# Substitutions in a minibinder against Lol p 3

The binder covered a strand of the ryegrass pollen allergen Lol p 3, the loop following it, and a tyrosine-bearing stretch near the C-terminus. All structures and binding outcomes described here were computed, not measured.

Target sequence: TKVDLTVEKGSDAKTLVLNIKYTRPGDTLAEVELRQHGSEEWEPMTKKGNLWEVKSAKPLTGPMNFRFLSKGGMKNVFDEVIPTAFTVGKTYTPEYN

Starting binder, 63 residues: QLFRLLYQYRYVYTDENGITYYYTYTYYDGNDDYIYYDIRIEYYDENGKFNIVIHYRKRRRRH

Computed backbone of the complex, before any changes:
Amino acid sequence: TKVDLTVEKGSDAKTLVLNIKYTRPGDTLAEVELRQHGSEEWEPMTKKGNLWEVKSAKPLTGPMNFRFLSKGGMKNVFDEVIPTAFTVGKTYTPEYN
Amino acid sequence: QLFRLLYQYRYVYTDENGITYYYTYTYYDGNDDYIYYDIRIEYYDENGKFNIVIHYRKRRRRH
């Protein structure tokens, strides 16, 4: 499975807005979850048009982990994809995916 | 990108509720700095549904 996460405008310390390119033969992306550094909880991202968004009451702590559920029922987990000090407009790609 | 397989191993763990998890660790030669690996976890949950979870990870090479 290949993923590319592009941080879009509207992202700041408490908000992450992503354009996600998800590529898996014969399958499509169903759900996206984020887990912050030091957290044990996966937080769902909300799909808004072609983008995925999460808003937090406190500044988001990276490096952030991502879990993708496919419509085929498979979960793919990528650790430490986006740092705390992310750059709006930058595409983050797991080194192994 | 295709990486050279280094080794693979498997083990089995059954939790306190009787759910048995089948783990497969696969390690690849990534680059001068990292070994890449994935952890494939397969199990039947309490409802009998088959689940697959794959974690994609890296480990820094020892110098």

At the start, the binder's fourth strand paired with the target through backbone hydrogen bonds from I52, I54 and Y56 to target K75 and V77. Binder R57 and K58 formed salt bridges with target D79 and E95, respectively, while binder F3, Y28, Y36, D38 and Y56 gathered around target Y96. Each variant was made from the best design so far, called the parent.

Variant 1. Entry for F3→W, H55→F and Y56→W: relative to the parent, predicted binding deteriorated sharply. Loop residue F3 had touched target Y96, H55 had rested on target V77, and Y56 had hydrogen-bonded to target N76. No reliable placement emerged. Added bulk may have been responsible, but no single substitution could be blamed.

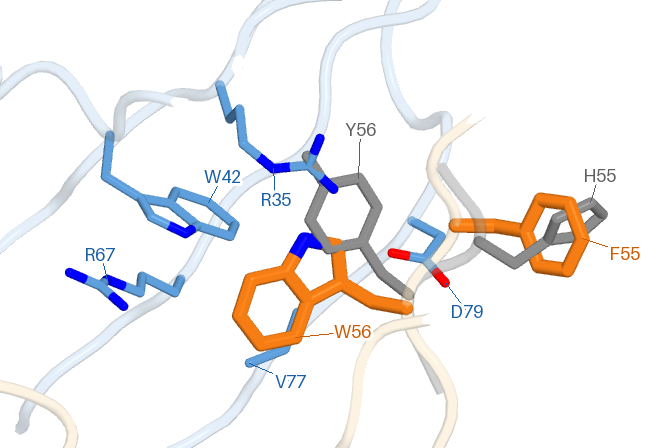
Y56→W and H55→F near target R35, W42, R67, V77 and D79, with the old binder overlaid on the new pose, old side chains gray, new ones orange and target residues blue. In every panel, a dashed line is a polar contact in that particular model; the text counts only contacts that most of the models share.

Variant 2. Note: Y36→F, D38→L and Y56→K were expected to weaken the complex greatly. On the third strand, Y36 had contacted target E95 and Y96, and D38 had made a hydrogen bond to target Y96 that a leucine side chain cannot form. The new pose was too uncertain to interpret.

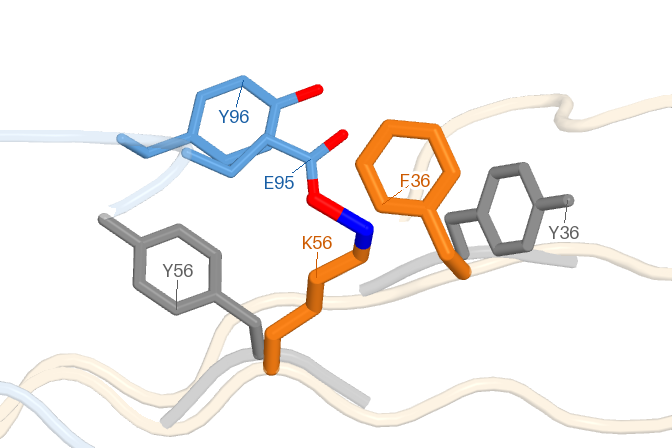
Y56→K and Y36→F beside target E95 and Y96, with the old binder overlaid on the new pose.

Variant 3. On this prediction, Y7→R, D38→R and R57→K would make binding stronger. K57 kept the salt bridge to target D79, and both K57 and binder Y37 gained backbone hydrogen bonds to target Y96. These may have offset the bond lost at R38, which only grazed that tyrosine. Position 7, on the first strand, made no lasting contact before or after. All three were carried forward.

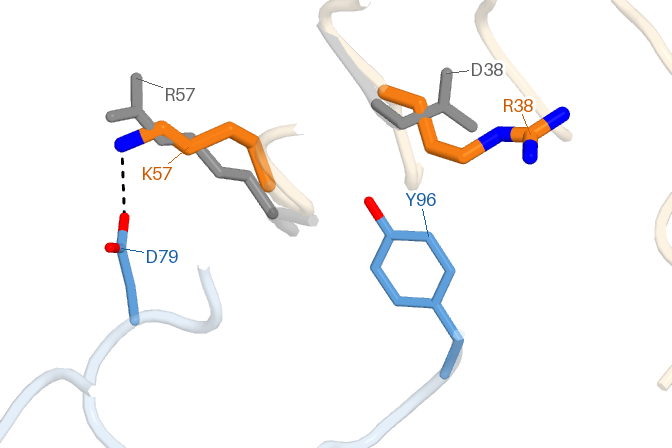
R57→K and D38→R with target D79 and Y96.

Variant 4. Relative to the parent, I52→T was predicted to bind about the same. Threonine, also β-branched, retained the contact with target M74 and the backbone bond to target K75, although binder K57 stopped packing against target D79.

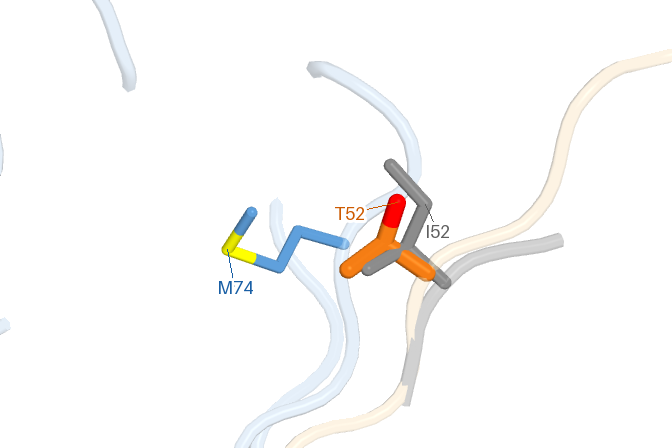
I52→T beside target M74.

Variant 5. Entry for Y56→H: modelled binding persisted essentially unchanged. Histidine, another polar aromatic, preserved the hydrogen bond to target N76 and packing against F78 and Y96, but not N97. Binder Y28 and R38 gained contacts with target Y96, while Y37 and K57 lost their backbone bonds to it. The parent was retained.

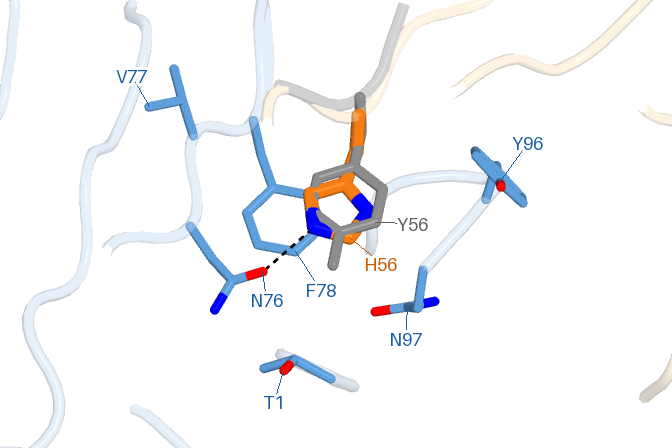
Y56→H among target N76, V77, F78, Y96 and N97.

Variant 6. Note: Y36→D, I52→S and H55→F were expected to weaken the complex severely. The original side chains had lain against target Y96, M74 and V77, respectively. Shrinking the first two plausibly removed useful packing surface, though there was no dependable pose to confirm it.

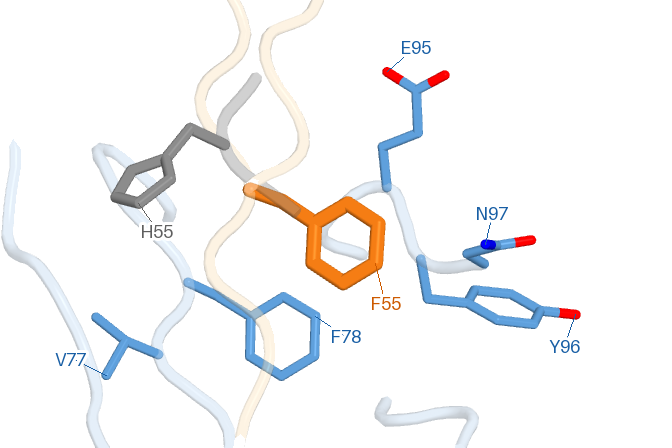
H55→F near target V77, F78, E95 and Y96, with the old binder overlaid on the new pose.

Variant 7. On this prediction, Q1→K, F3→R and I54→W would make binding much weaker. Q1 had no stable target contact, F3 had touched target Y96, and I54 had sat against target M74 in the middle of the paired strand. Tryptophan may have crowded that pairing, but the binder could not be placed reliably.

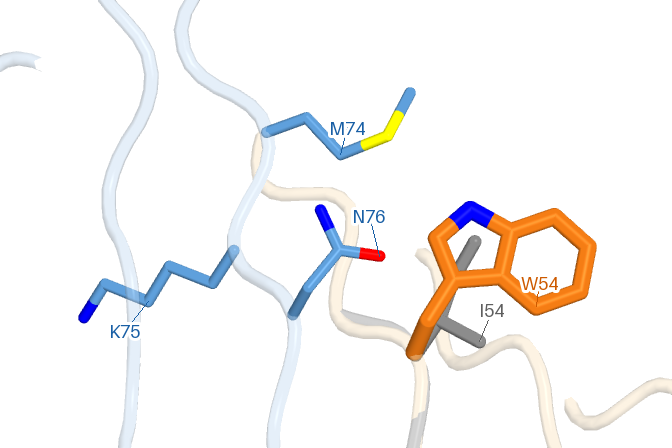
I54→W with target M74, K75 and N76.

Variant 8. Relative to the parent, F3→W, Y36→M and I52→D gave far worse predicted binding. Positions 3 and 36 both left target Y96: W3 met target E95 and N97, and M36 met E95. D52 kept its backbone bond but set a charge against nonpolar target M74. Binder Y56 also lost its hold on target N76. Any of these could have contributed.

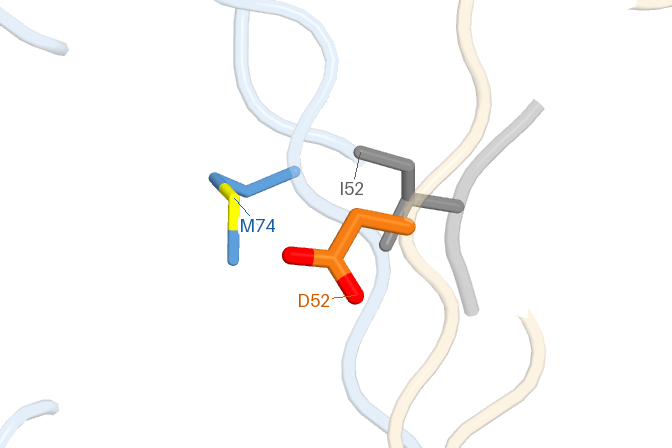
I52→D beside target M74.

Variant 9. Entry for I54→V: computed binding stayed about level with the parent. Valine, one carbon smaller and well suited to strands, still reached target M74 and kept the backbone bonds to K75 and V77. A new backbone hydrogen bond between binder R38 and target Y96 brought no evident advantage.

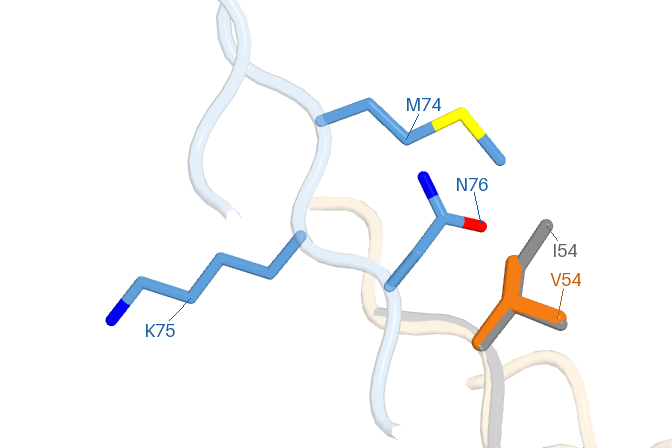
I54→V with target M74, K75 and N76.

Variant 10. Note: I52→Y, Y56→F and K57→L were expected to weaken the complex greatly. No trustworthy pose remained. Chemically, the set enlarged the side chain beside target M74, removed the hydroxyl from the tyrosine that had bonded to target N76, and eliminated the charge paired with target D79.

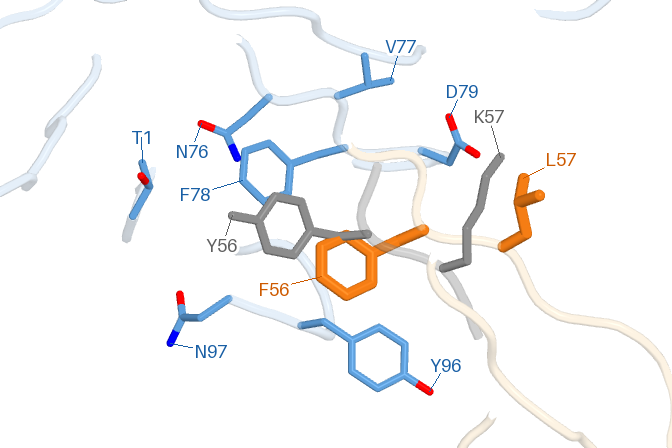
Y56→F and K57→L among target N76, F78, D79 and Y96.

Variant 11. On this prediction, I52→V would make binding little different. Valine maintained the packing with target M74 and the backbone bond to K75, suggesting that isoleucine's extra carbon was dispensable. Binder Q1 picked up contacts with target E95 and Y96, but the parent stayed.

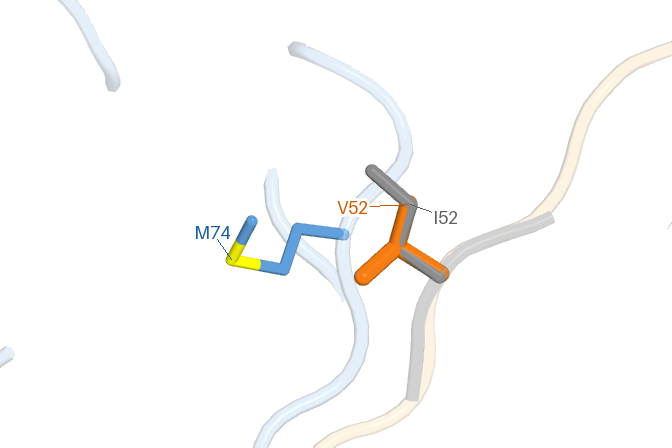
I52→V beside target M74.

Variant 12. Relative to the parent, the combination of R38→D, I52→V and Y56→H was predicted to bind better. Restored D38 again hydrogen-bonded to and packed against target Y96, V52 held target M74, and H56 held target N76. Binder Y34 gained contact with target E95, while the backbone bonds from Y37 and K57 to target Y96 disappeared. The changes at 52 and 56 had each been neutral alone, which pointed to D38 or a joint effect. This became the parent.

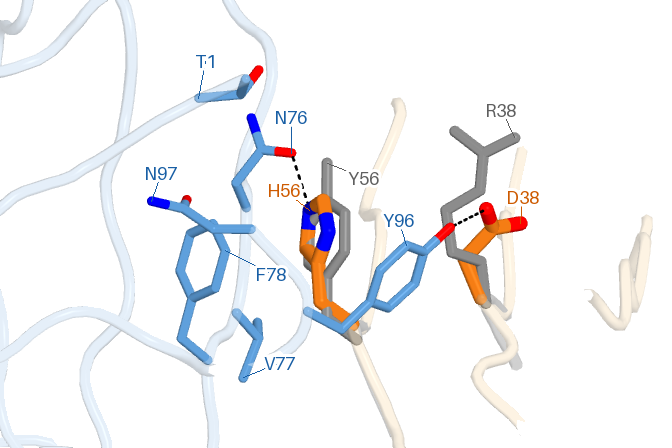
Y56→H and R38→D among target N76, V77, F78 and Y96.

Variant 13. Entry for F3→Y: predicted binding improved. Both rings rested against target Y96, so the contacts did not explain the gain. The hydroxyl may suit a partly exposed loop position while preserving aromatic packing. Y3 was carried forward.

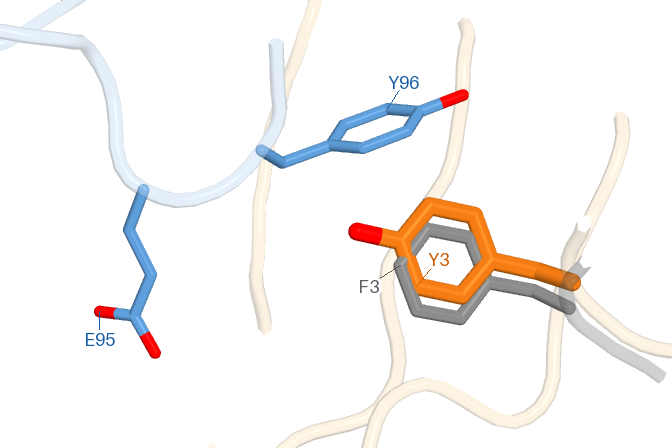
F3→Y with target E95 and Y96.

Variant 14. Note: V52→W, I54→E and H56→M were expected to weaken the complex drastically. The binder shifted, all three positions lost their backbone bonds to the target strand, and V53 paired with target K75 instead. M56 touched only target V77. A new salt bridge from E54 to target R67 apparently could not compensate for the disrupted pairing.

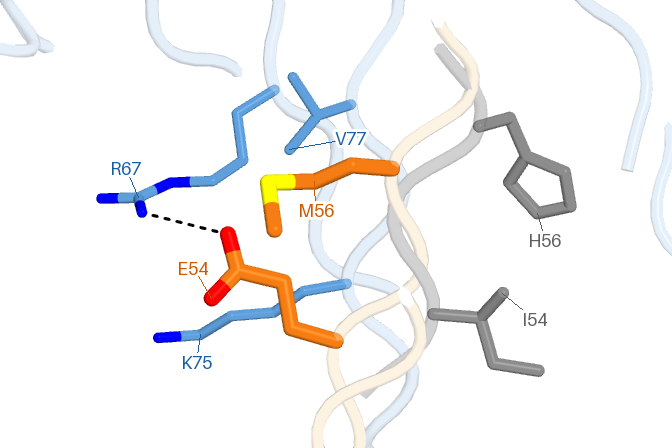
I54→E and H56→M near target R67, K75 and V77, with the old binder overlaid on the new pose.

Variant 15. On this prediction, R40→Y, V52→L and H56→D would make binding far weaker. Third-strand R40 had only brushed target M74, against which V52 had packed. Aspartate lacks the ring that H56 had presented to target F78 and Y96, a possible cause that the uncertain pose left unresolved.

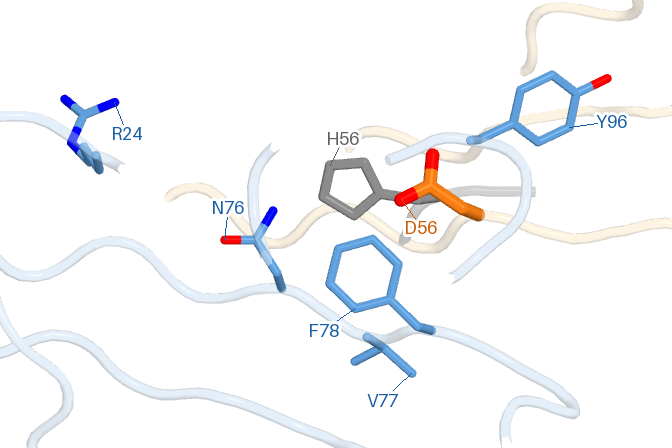
H56→D among target R24, N76, F78 and Y96.

Variant 16. Relative to the parent, Y34→N, Y36→I and V53→D gave much worse modelled binding. N34 lost touch with target E95, and I36 kept contact with target Y96 but lost its packing and hydrogen bond to E95. D53 still lay against target K75, without a salt bridge. Binder Y3 and D38 both left target Y96, suggesting that the third-strand tyrosines might help organize this patch.

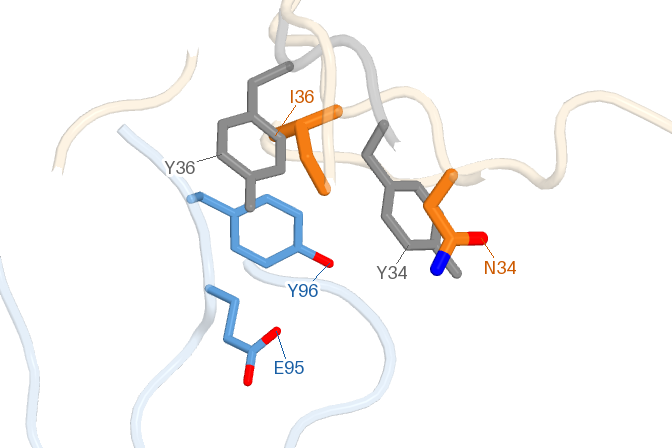
Y36→I and Y34→N beside target E95 and Y96.

Variant 17. Entry for Y3→F, D32→N and V52→T: computed binding deteriorated. F3 and T52 kept their predecessors' contacts with target Y96, M74 and K75, and loop position 32 had no stable contact in either form. Binder Y34 lost target E95, while Y28 gained target Y96. Reversal of the favorable F3→Y was a plausible contributor, though it was not isolated here.

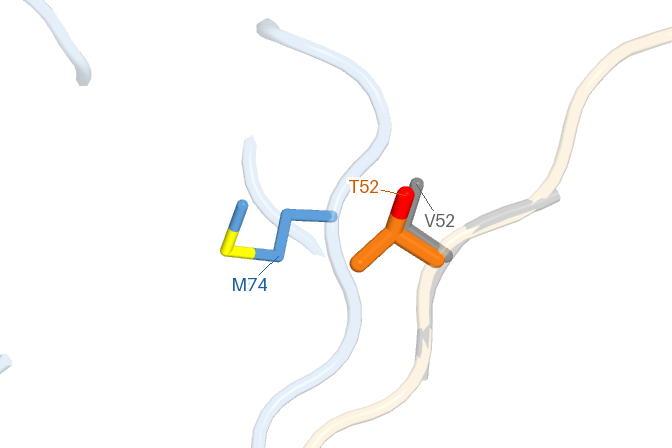
V52→T beside target M74.

Variant 18. Note: I54→V was expected to leave the complex about as stable as the parent's. Valine again preserved packing with target M74 and backbone bonds to K75 and V77, although binder Y36 lost its hydrogen bond to target E95. The substitution was not adopted.

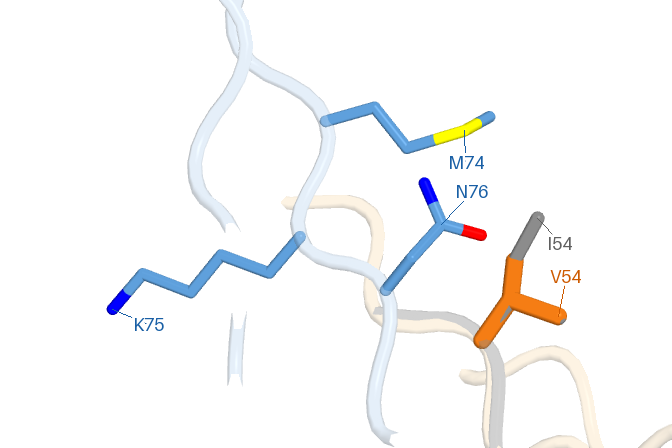
I54→V with target M74, K75 and N76.

The best design overall was variant 13, which differed from the start by F3→Y, Y7→R, I52→V, Y56→H and R57→K. It was predicted to bind far better than the starting binder, with moderate confidence in the interface.

Final binder sequence: QLYRLLRQYRYVYTDENGITYYYTYTYYDGNDDYIYYDIRIEYYDENGKFNVVIHHKKRRRRH

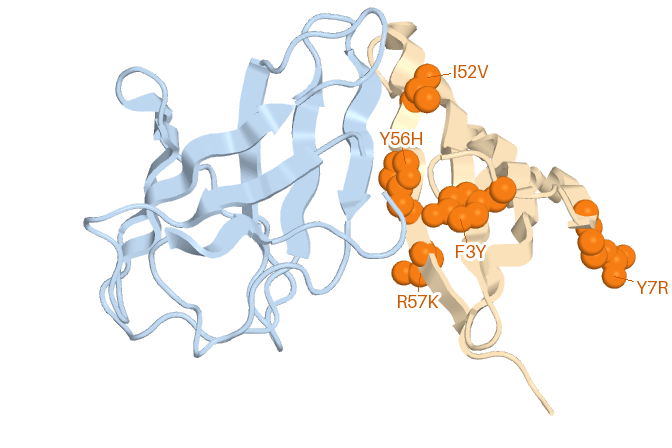
The whole final complex, with the target pale blue, the binder pale orange and side chains that differ from the start as orange spheres.

The predictions favored a binder strand paired with target K75 and V77, presenting compact β-branched side chains to target M74: isoleucine, valine or threonine at 52, and isoleucine or valine at 54. At 56 they favored a polar ring, tyrosine or histidine, able to hydrogen-bond to target N76 while packing against F78 and Y96. The best designs kept positive charges at 57 and 58 opposite target D79 and E95. Around target E95 and Y96, the preferred arrangement was tyrosine at 3, 34 and 36 with aspartate at 38, although only Y3 showed a gain on its own.

The predictions disfavored combinations that put bulky aromatics or acids at 52 or 54, replaced tyrosine or histidine at 56 with other residues, or stripped rings from around target Y96. Those substitutions were only tried in groups, so each is a risk to avoid rather than an isolated cause.